User: The target is UPF0235 protein GGD90_000738, from Bacteria.

Target sequence: MAEWLDAVAGGCLLTLHIQPGAKKSEVVGVHGDALKIRLAAPPVDGRANEALIAFLATRLGLPKSALTLKSGQSSRRKRIEVSGAPADAESRLLGG

Starting antibody Fv, with heavy (HC) and light (LC) chains each numbered sequentially: VH: QVQLQESGPGLVKPSETLSLTCTVSGGSFSRATLTWIRQPPGKGLEWIGYILRSEYTNYNPSLKSRVTISVDTSKSQFSLKLSSVTAADTAVYYCATFEFRGLSPGSLTVVWGHGTTVTVSS VL: DIQMTQSPSSVSASVGDRVTITCRASQGIGIYLAWYQQKPGKAPKLLIYAASTLQSGVPSRFSGSGSGTDFTLTISSLQPEDFATYYCQQLFLTPYTFGQGTKVEIK

Predicted structure:
Amino acid sequence: MAEWLDAVAGGCLLTLHIQPGAKKSEVVGVHGDALKIRLAAPPVDGRANEALIAFLATRLGLPKSALTLKSGQSSRRKRIEVSGAPADAESRLLGG
Amino acid sequence: QVQLQESGPGLVKPSETLSLTCTVSGGSFSRATLTWIRQPPGKGLEWIGYILRSEYTNYNPSLKSRVTISVDTSKSQFSLKLSSVTAADTAVYYCATFEFRGLSPGSLTVVWGHGTTVTVSS
Amino acid sequence: DIQMTQSPSSVSASVGDRVTITCRASQGIGIYLAWYQQKPGKAPKLLIYAASTLQSGVPSRFSGSGSGTDFTLTISSLQPEDFATYYCQQLFLTPYTFGQGTKVEIK
């Protein structure tokens, strides 16, 4: 299991490094112990966080309500809990 | 084979800080949630919180203002501090590891320490 | 917080009896429920995870069922070593709360 994905009760915890202000949202790859993601969202915390959750929900095939920002509201380093994460969540996020 | 052992003072005075250490041996410190659970005498189990080796913590809201859980991966240890204790904090304290393999629901392995009794008394 | 209500609080039973223990969650938890056995002076032992998945080394007389809010642990034919206290725990949302316990005693 990747360093940026921890299995916990009910699903998983994602450790992410976020770069807002991109032209399109994309997973860049491993960045230390985090997964780096460029977001097509303005560098305003609320909007970037909303775009991040929408992007991840689509990639994971889950409703937005299954994803909760647990830390990093105004930081590039974010932790998101995913309720009911699919068994192949890691490969879905890496683009496989 | 993973084994857990709690250590720390068995007697703590009211208003002071309860401090316990859990030592993990015989296996990997791993990706488990490093958990503290307590049981007052003759009563049920209460989940206190966990820490991951990345230092991400999650605490029971009922205790959050008084609880700190820490990890030292180099010593294969994690610890509990509970501040401003009262007689209500008298309990057997367990450390435990909850390791989930795979995702939702996956499989679960739980390893418990032996438990250590902490009495809060003048 | 998700409250777990366990019933009955105690059961008086004989070797060979079928024992049924229920656990009710205050909101839906899917199948994210564990059952534990605890004997005096010892740590709990995990019996069942994911409501119905029996742990390795646990006798097949133990079984679990349920989803959502209502869960059942069944011991199909009680053995002398099964006299203990049983706890459910929800593993869906923090805090990961336990039921109050069910003591199974010899009749």

None of these binders has been made or assayed, so all structures and binding effects are predictions.

What happens with HC L52G and HC L103E together?

Advisor: This candidate is predicted to be strongly deleterious, so the starting design remains the baseline. There, HC Leu52 rests against target Asp6, and HC Leu103 against target Ala7 and Pro86. The mutant cannot be placed reliably on the target. Removing one leucine side chain and putting a charge in the other's nonpolar surroundings could both be costly, but their effects cannot be separated.

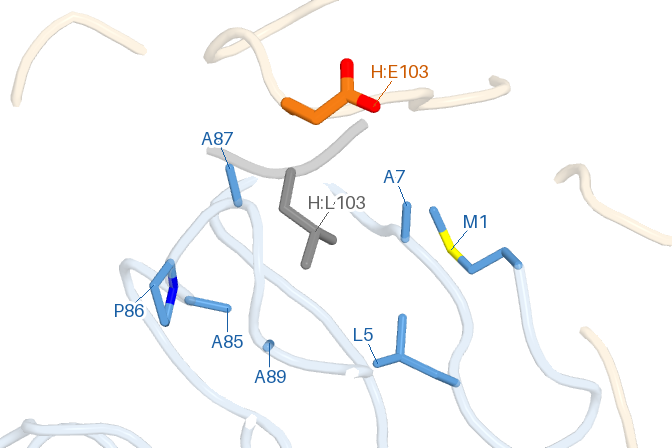
HC L103E is overlaid on the baseline pose near target Ala7 and Pro86, with the old side chain gray, the new one orange and target residues blue. The close-ups each come from a single predicted structure, whose polar contacts are dashed; the text counts only contacts that most of the models share.

User: What about HC R31P with HC L103R?

Advisor: The pair is also predicted to be strongly deleterious and is dropped. In the baseline, HC Arg31 hydrogen-bonds to the backbone of target Met1, Ala2 and Leu5 and forms a salt bridge with Asp6. Proline cannot make those bonds, and arginine may suit the nonpolar patch around HC Leu103 poorly. With no dependable model of the new complex, both explanations are inferences.

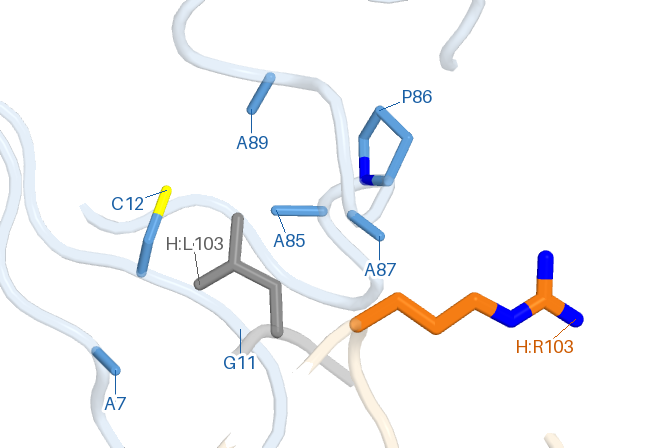
HC L103R is shown with target Ala7, Cys12, Ala85 and Pro86.

User: How does HC N58D with LC L93K fare?

Advisor: It is predicted to be beneficial, and both mutations enter the baseline. HC Asn58, in CDR-H2, only grazes target Lys70 and Glu81, whereas aspartate forms a salt bridge with Lys70, despite lying near the similarly charged Glu81. In CDR-L3, LC Leu93 has no persistent contact, and lysine brushes target Ser65, Glu81 and Ser83. Better charge pairing may explain the gain, though neither mutation is assessed alone.

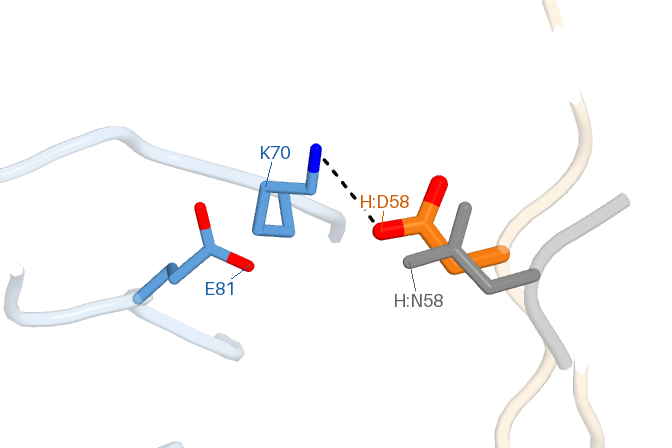
HC N58D is shown beside target Lys70 and Glu81.

User: What does LC Y32T do?

Advisor: The predicted effect is neutral, so tyrosine stays. This CDR-L1 residue lies against target Gly10 as either tyrosine or threonine, suggesting that the contact does not require an aromatic ring.

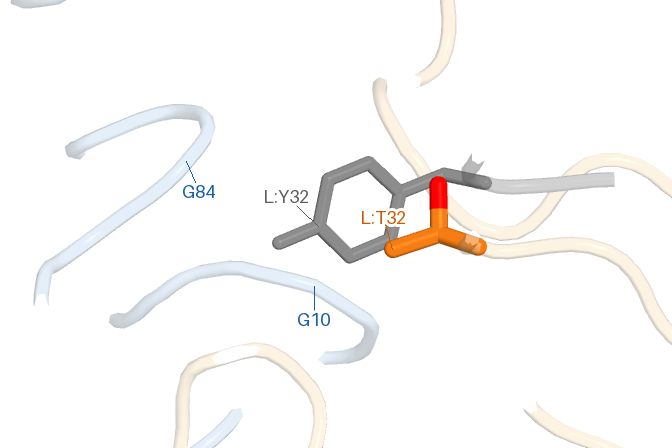
LC Y32T appears with target Gly10 and Gly84.

User: And HC E99K with HC G106K?

Advisor: Together they are predicted to be beneficial, and this candidate becomes the baseline. Neither CDR-H3 position touches the target consistently, before or after. Elsewhere, HC Leu103 gains contact with target Leu5, and LC Thr94 gains a backbone hydrogen bond to target Glu81. HC Arg31 loses its bonds to target Ala2, Leu5 and Asp6. The added positive charge may act through loop shape or longer-range electrostatics, but direct contacts do not explain the result.

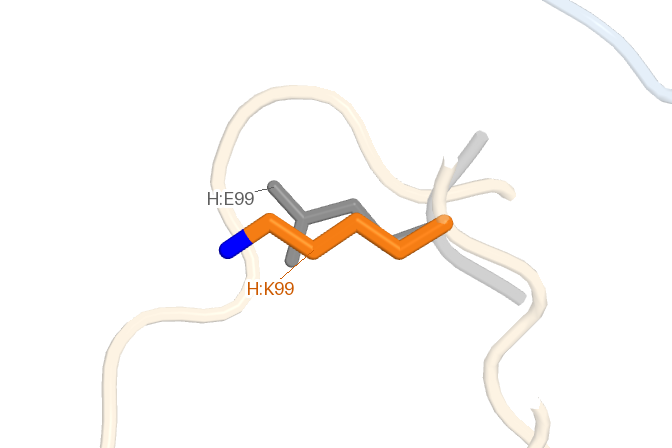
HC E99K is shown with no target residue close enough to draw.

User: What is the effect of HC Y56W plus HC G102S?

Advisor: This combination is predicted to be strongly deleterious and is not kept. HC Tyr56, in CDR-H2, sits against target Leu13, Lys70 and Arg79. Tryptophan retains these neighbors and adds Ser71, while HC residue 102 skims target Met1 and Ala7 either way. HC Arg31 recovers its lost bonds, but LC Thr94 loses its bond to target Glu81. Extra bulk at either site may shift how the antibody sits.

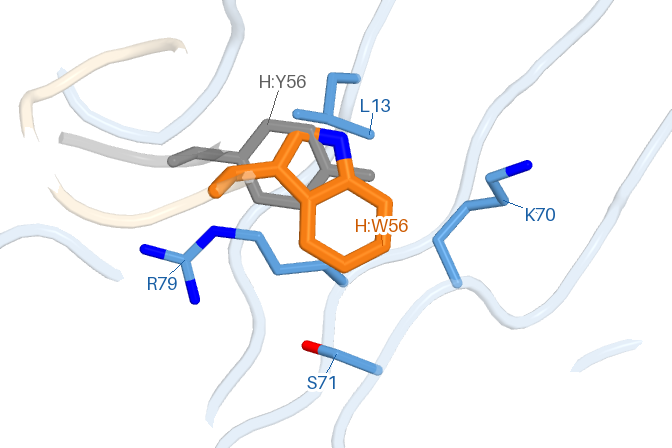
HC Y56W is shown among target Leu13, Lys70, Ser71 and Arg79.

User: How about HC R31M and HC L52W?

Advisor: A strongly deleterious effect is predicted, leaving the baseline unchanged. HC Arg31 touches target Met1 and hydrogen-bonds to its backbone, while HC Leu52 meets target Asp6. No trustworthy binding arrangement emerges for the candidate. Methionine lacks arginine's hydrogen-bond donors and tryptophan may crowd the target strand, so either could be responsible.

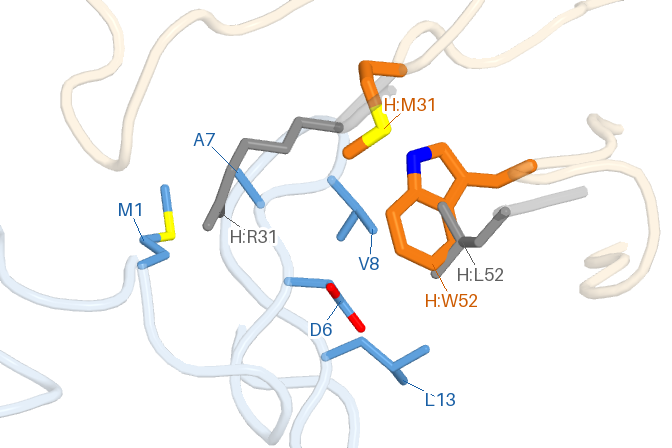
HC L52W and HC R31M appear with target Met1, Asp6, Val8 and Leu13.

User: What does LC Y32Q give?

Advisor: It is predicted to be strongly deleterious, and tyrosine is retained. In the current baseline, LC Tyr32 covers target Gly10 and Gly84. Glutamine keeps only Gly10, and the bond from LC Thr94 to target Glu81 disappears. Since threonine is tolerated on an earlier baseline, losing the ring is an incomplete explanation. A long, flexible amide may fit poorly against these glycine-containing loops.

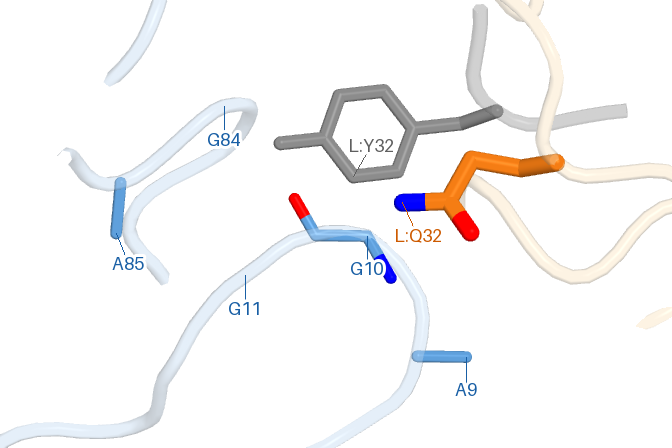
LC Y32Q is shown near target Ala9, Gly10 and Gly84.

User: What happens with HC Y50R?

Advisor: This mutation is predicted to be strongly deleterious and is discarded. HC Tyr50, in CDR-H2, makes only glancing contact with target Val8. Arginine forms a salt bridge with target Glu81, and HC Arg31 regains its earlier bonds. However, packing is lost between HC Thr33 and target Val8, HC Leu103 and target Leu5, and LC Tyr32 and target Gly84. The new charge pair seems to come at the expense of the wider fit.

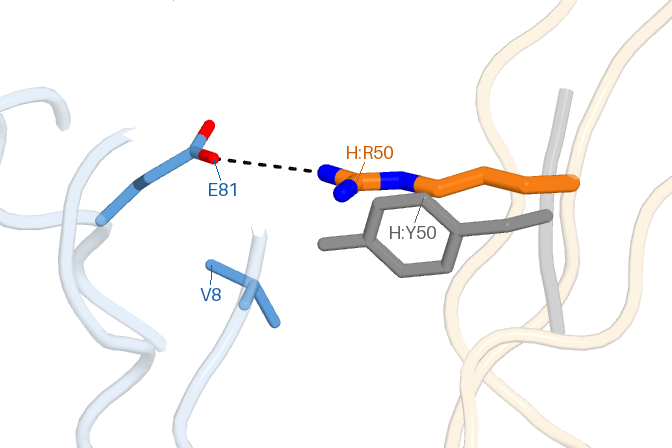
HC Y50R is shown with target Val8 and Glu81.

User: And LC F92Q?

Advisor: Glutamine here is predicted to be deleterious, so the baseline stands. LC Phe92, in CDR-L3, lies against target Ser83 and makes a backbone hydrogen bond to it. Glutamine merely brushes target Gly10 and Ser83. LC Thr94 also loses its bond to target Glu81, although the HC Arg31 bonds return. The ring may help hold this loop where its backbone can bond to the target.

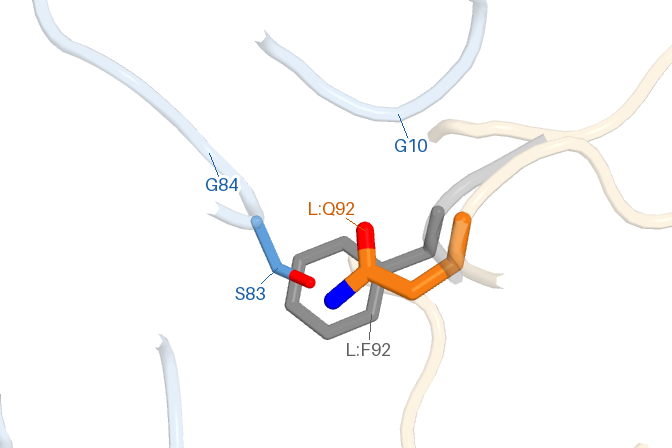
LC F92Q appears beside target Gly10, Ser83 and Gly84.

User: How do HC Y56L and HC G102M compare with the baseline?

Advisor: They are predicted to be strongly deleterious as a pair, and neither is adopted. HC Leu56 keeps tyrosine's contacts with target Leu13 and Arg79 but loses Lys70. HC Met102, like glycine, hardly reaches target Met1 and Ala7. The light chain also loosens: LC Tyr32 leaves target Gly84, and LC Phe92 and Thr94 lose their backbone bonds to target Ser83 and Glu81. Tyrosine may fit HC position 56 especially well, or CDR-H3 may need glycine's flexibility at 102.

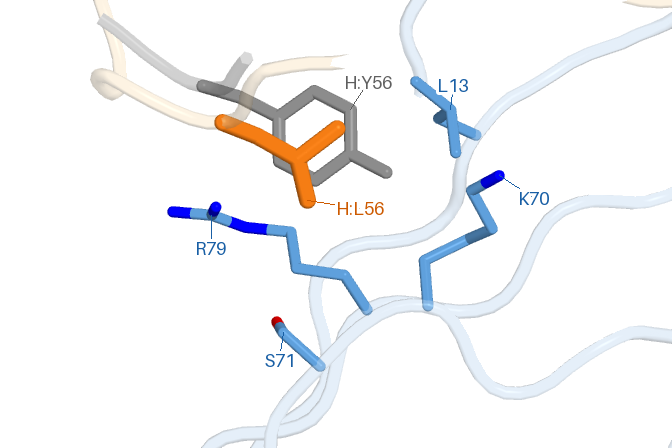
HC Y56L is shown among target Leu13, Lys70, Ser71 and Arg79.

User: What about HC F100V?

Advisor: This mutation is predicted to be beneficial and joins the baseline. HC Phe100, in CDR-H3, contacts target Val8 and Ala9, whereas valine settles against Ala7. As the only mutation, it accounts for the gain. A compact hydrophobic side chain may sit more comfortably against this strand of small residues than a large ring does.

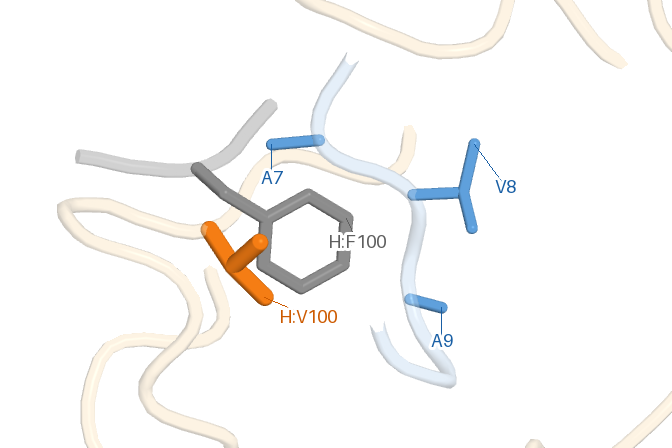
HC F100V is shown along target Ala7, Val8 and Ala9.

User: What comes of HC T33Q with HC L103I?

Advisor: The candidate is predicted to be neutral and is not carried forward. In CDR-H1, HC Gln33 preserves threonine's contact with target Val8 and adds a hydrogen bond to the Ala9 backbone. HC Ile103 keeps target Leu5 but trades Met1 and Ala7 for Gly11, Cys12, Ala85 and Ala87. HC Val100 also reaches target Val8. These added contacts bring no clear net advantage.

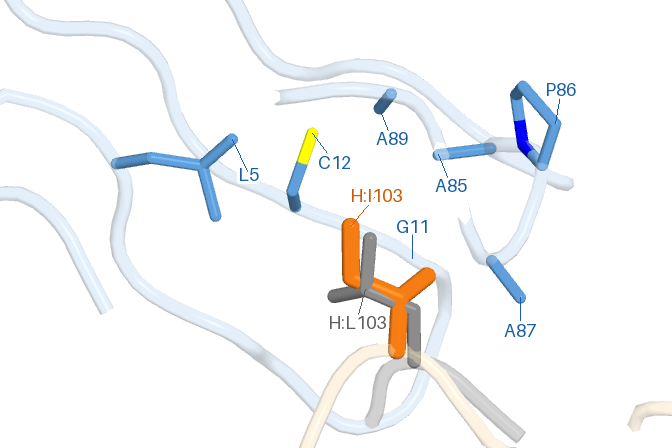
HC L103I appears with target Leu5, Gly11, Cys12, Ala85 and Ala87.

User: How does HC D58E with LC T94Y turn out?

Advisor: It is predicted to be deleterious, so both mutations are left out. HC Glu58 maintains the salt bridge with target Lys70. LC Tyr94 keeps the backbone bond to target Glu81 but replaces threonine's hydrogen bond to Lys70 with packing. Nearby, LC Tyr96 gains a bond to the target Gly10 backbone, and LC Lys93 loses its contact with target Thr68. The space around target Lys70 may favor shorter polar partners, though either mutation could carry the penalty.

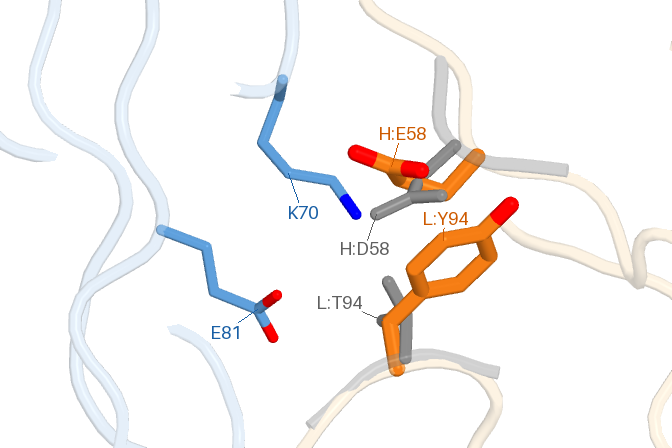
LC T94Y and HC D58E are shown with target Lys70 and Glu81.

User: And HC L52I with LC F92W?

Advisor: The prediction is neutral, and the baseline holds. HC Ile52 keeps leucine's contact with target Asp6 and adds Leu13. LC Trp92 preserves the packing and backbone bond at target Ser83 and extends to Gly84, consistent with an aromatic ring suiting this site. HC Arg53 gains a salt bridge with target Asp6, but HC Glu55 approaches the similarly charged target Asp33, and LC Lys93 leaves target Thr68. Gains and losses may cancel.

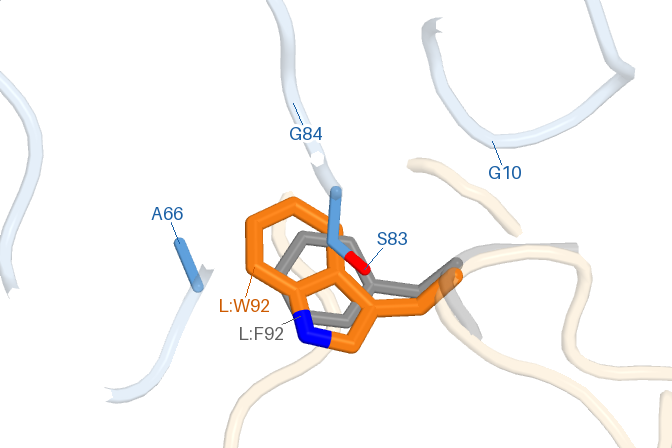
LC F92W is shown near target Gly10, Ser83 and Gly84.

User: What do HC D58N and HC V100P do together?

Advisor: They are predicted to be neutral and are not retained. Restoring HC Asn58 removes both the salt bridge with target Lys70 and the like-charge pairing with Glu81. HC Pro100 keeps target Ala7 and adds Val8. HC Leu103 gains target Pro86 and LC Thr94 engages target Glu81 further, while LC Lys93 loses target Thr68. Either the salt bridge is worth little overall, or the other changes compensate for it.

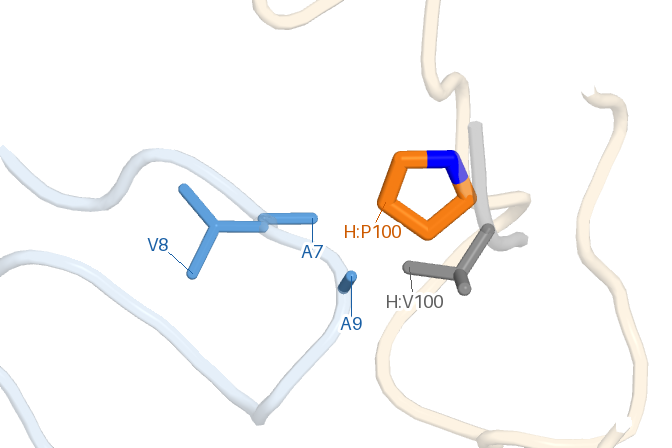
HC V100P is shown along target Ala7, Val8 and Ala9.

User: What about HC L103F with LC Y96W?

Advisor: This pair is predicted to be neutral too, so the baseline is unchanged. HC Phe103 keeps leucine's contacts with target Met1, Leu5 and Ala7 and spreads onto Cys12, Ala85, Pro86, Ala87 and Ala89. LC residue 96, in CDR-L3, rests on target Ala9 with either ring, and HC Val100 now touches that alanine as well. The patch appears to accept larger hydrophobic groups without rewarding them.

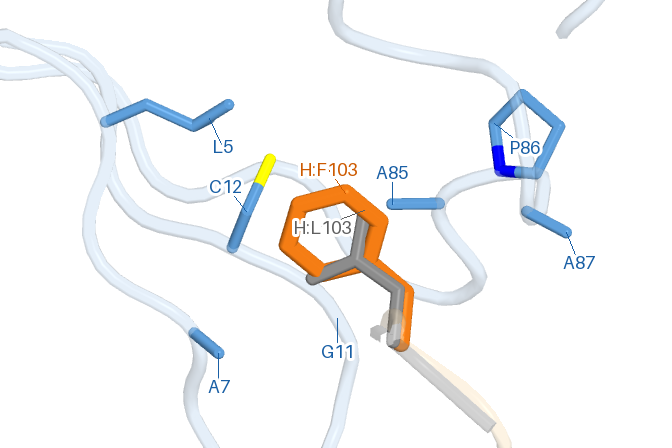
HC L103F appears among target Leu5, Ala7, Cys12, Ala85, Pro86 and Ala87.

User: How does LC Y32H fare?

Advisor: Histidine is predicted to be neutral, and tyrosine remains. It holds the contact with target Gly10 but gives up Gly84. Glutamine loses that same contact, so Gly84 alone is unlikely to explain the glutamine penalty.

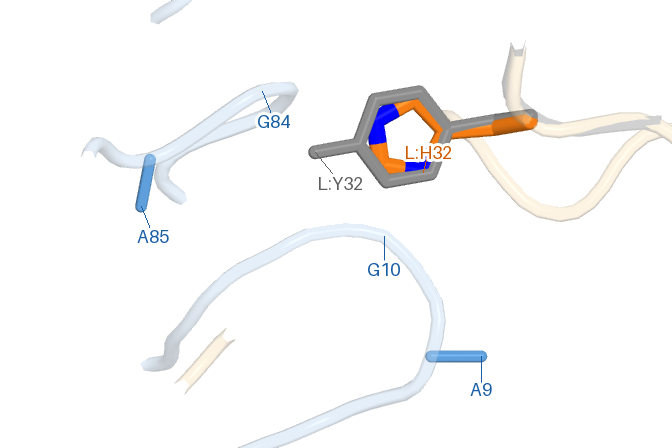
LC Y32H is shown with target Ala9, Gly10, Gly84 and Ala85.

User: Which design is best overall?

Advisor: It carries HC N58D, E99K, F100V and G106K with LC L93K. Together these are predicted to be strongly beneficial relative to the start, and the interface is modelled with confidence.

Final sequence: VH: QVQLQESGPGLVKPSETLSLTCTVSGGSFSRATLTWIRQPPGKGLEWIGYILRSEYTDYNPSLKSRVTISVDTSKSQFSLKLSSVTAADTAVYYCATFKVRGLSPKSLTVVWGHGTTVTVSS VL: DIQMTQSPSSVSASVGDRVTITCRASQGIGIYLAWYQQKPGKAPKLLIYAASTLQSGVPSRFSGSGSGTDFTLTISSLQPEDFATYYCQQLFKTPYTFGQGTKVEIK

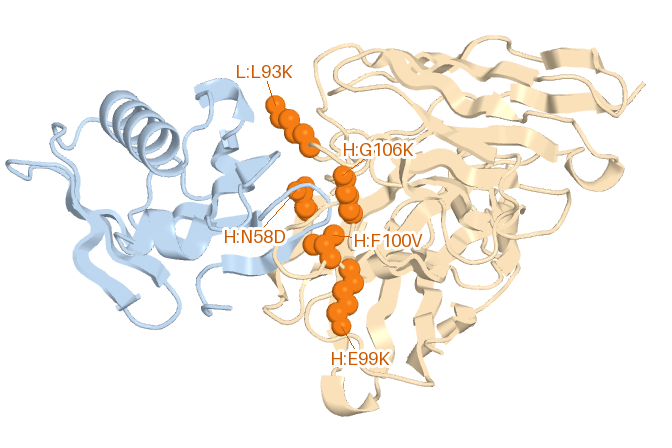
The whole final complex shows the target in pale blue and the binder in pale orange, with side chains that differ from the start as orange spheres.

User: What does this target want from a binder?

Advisor: The predictions favor close packing along target Leu5 to Gly10, supplied by HC Thr33, Leu52, Val100 and Leu103 and LC Tyr32, Leu91 and Tyr96, with LC Leu91 also bonding backbone to backbone with target Gly10. A compact hydrophobic residue is preferred at HC 100. Leucine or isoleucine suits HC 52, and HC 103 accepts either of those or phenylalanine. LC 32 tolerates threonine or histidine in place of tyrosine.

Around target Lys70, Glu81 and Ser83, they favor HC Tyr56, short polar residues at HC 58 and LC 94, and an aromatic residue at LC 92, with the CDR-L3 backbone bonds intact. Lysines at HC 99, HC 106 and LC 93 belong to beneficial pairs, though their individual contributions are unknown.

The predictions argue against glutamine at LC 32 or 92 and arginine at HC 50. Paired mutations also cast doubt on a charge at HC 103, glycine or tryptophan at HC 52, and replacing HC Arg31, Tyr56 or Gly102. Across these candidates, preserving the fit of both chains appears to matter more for predicted binding than adding a salt bridge or more contacts.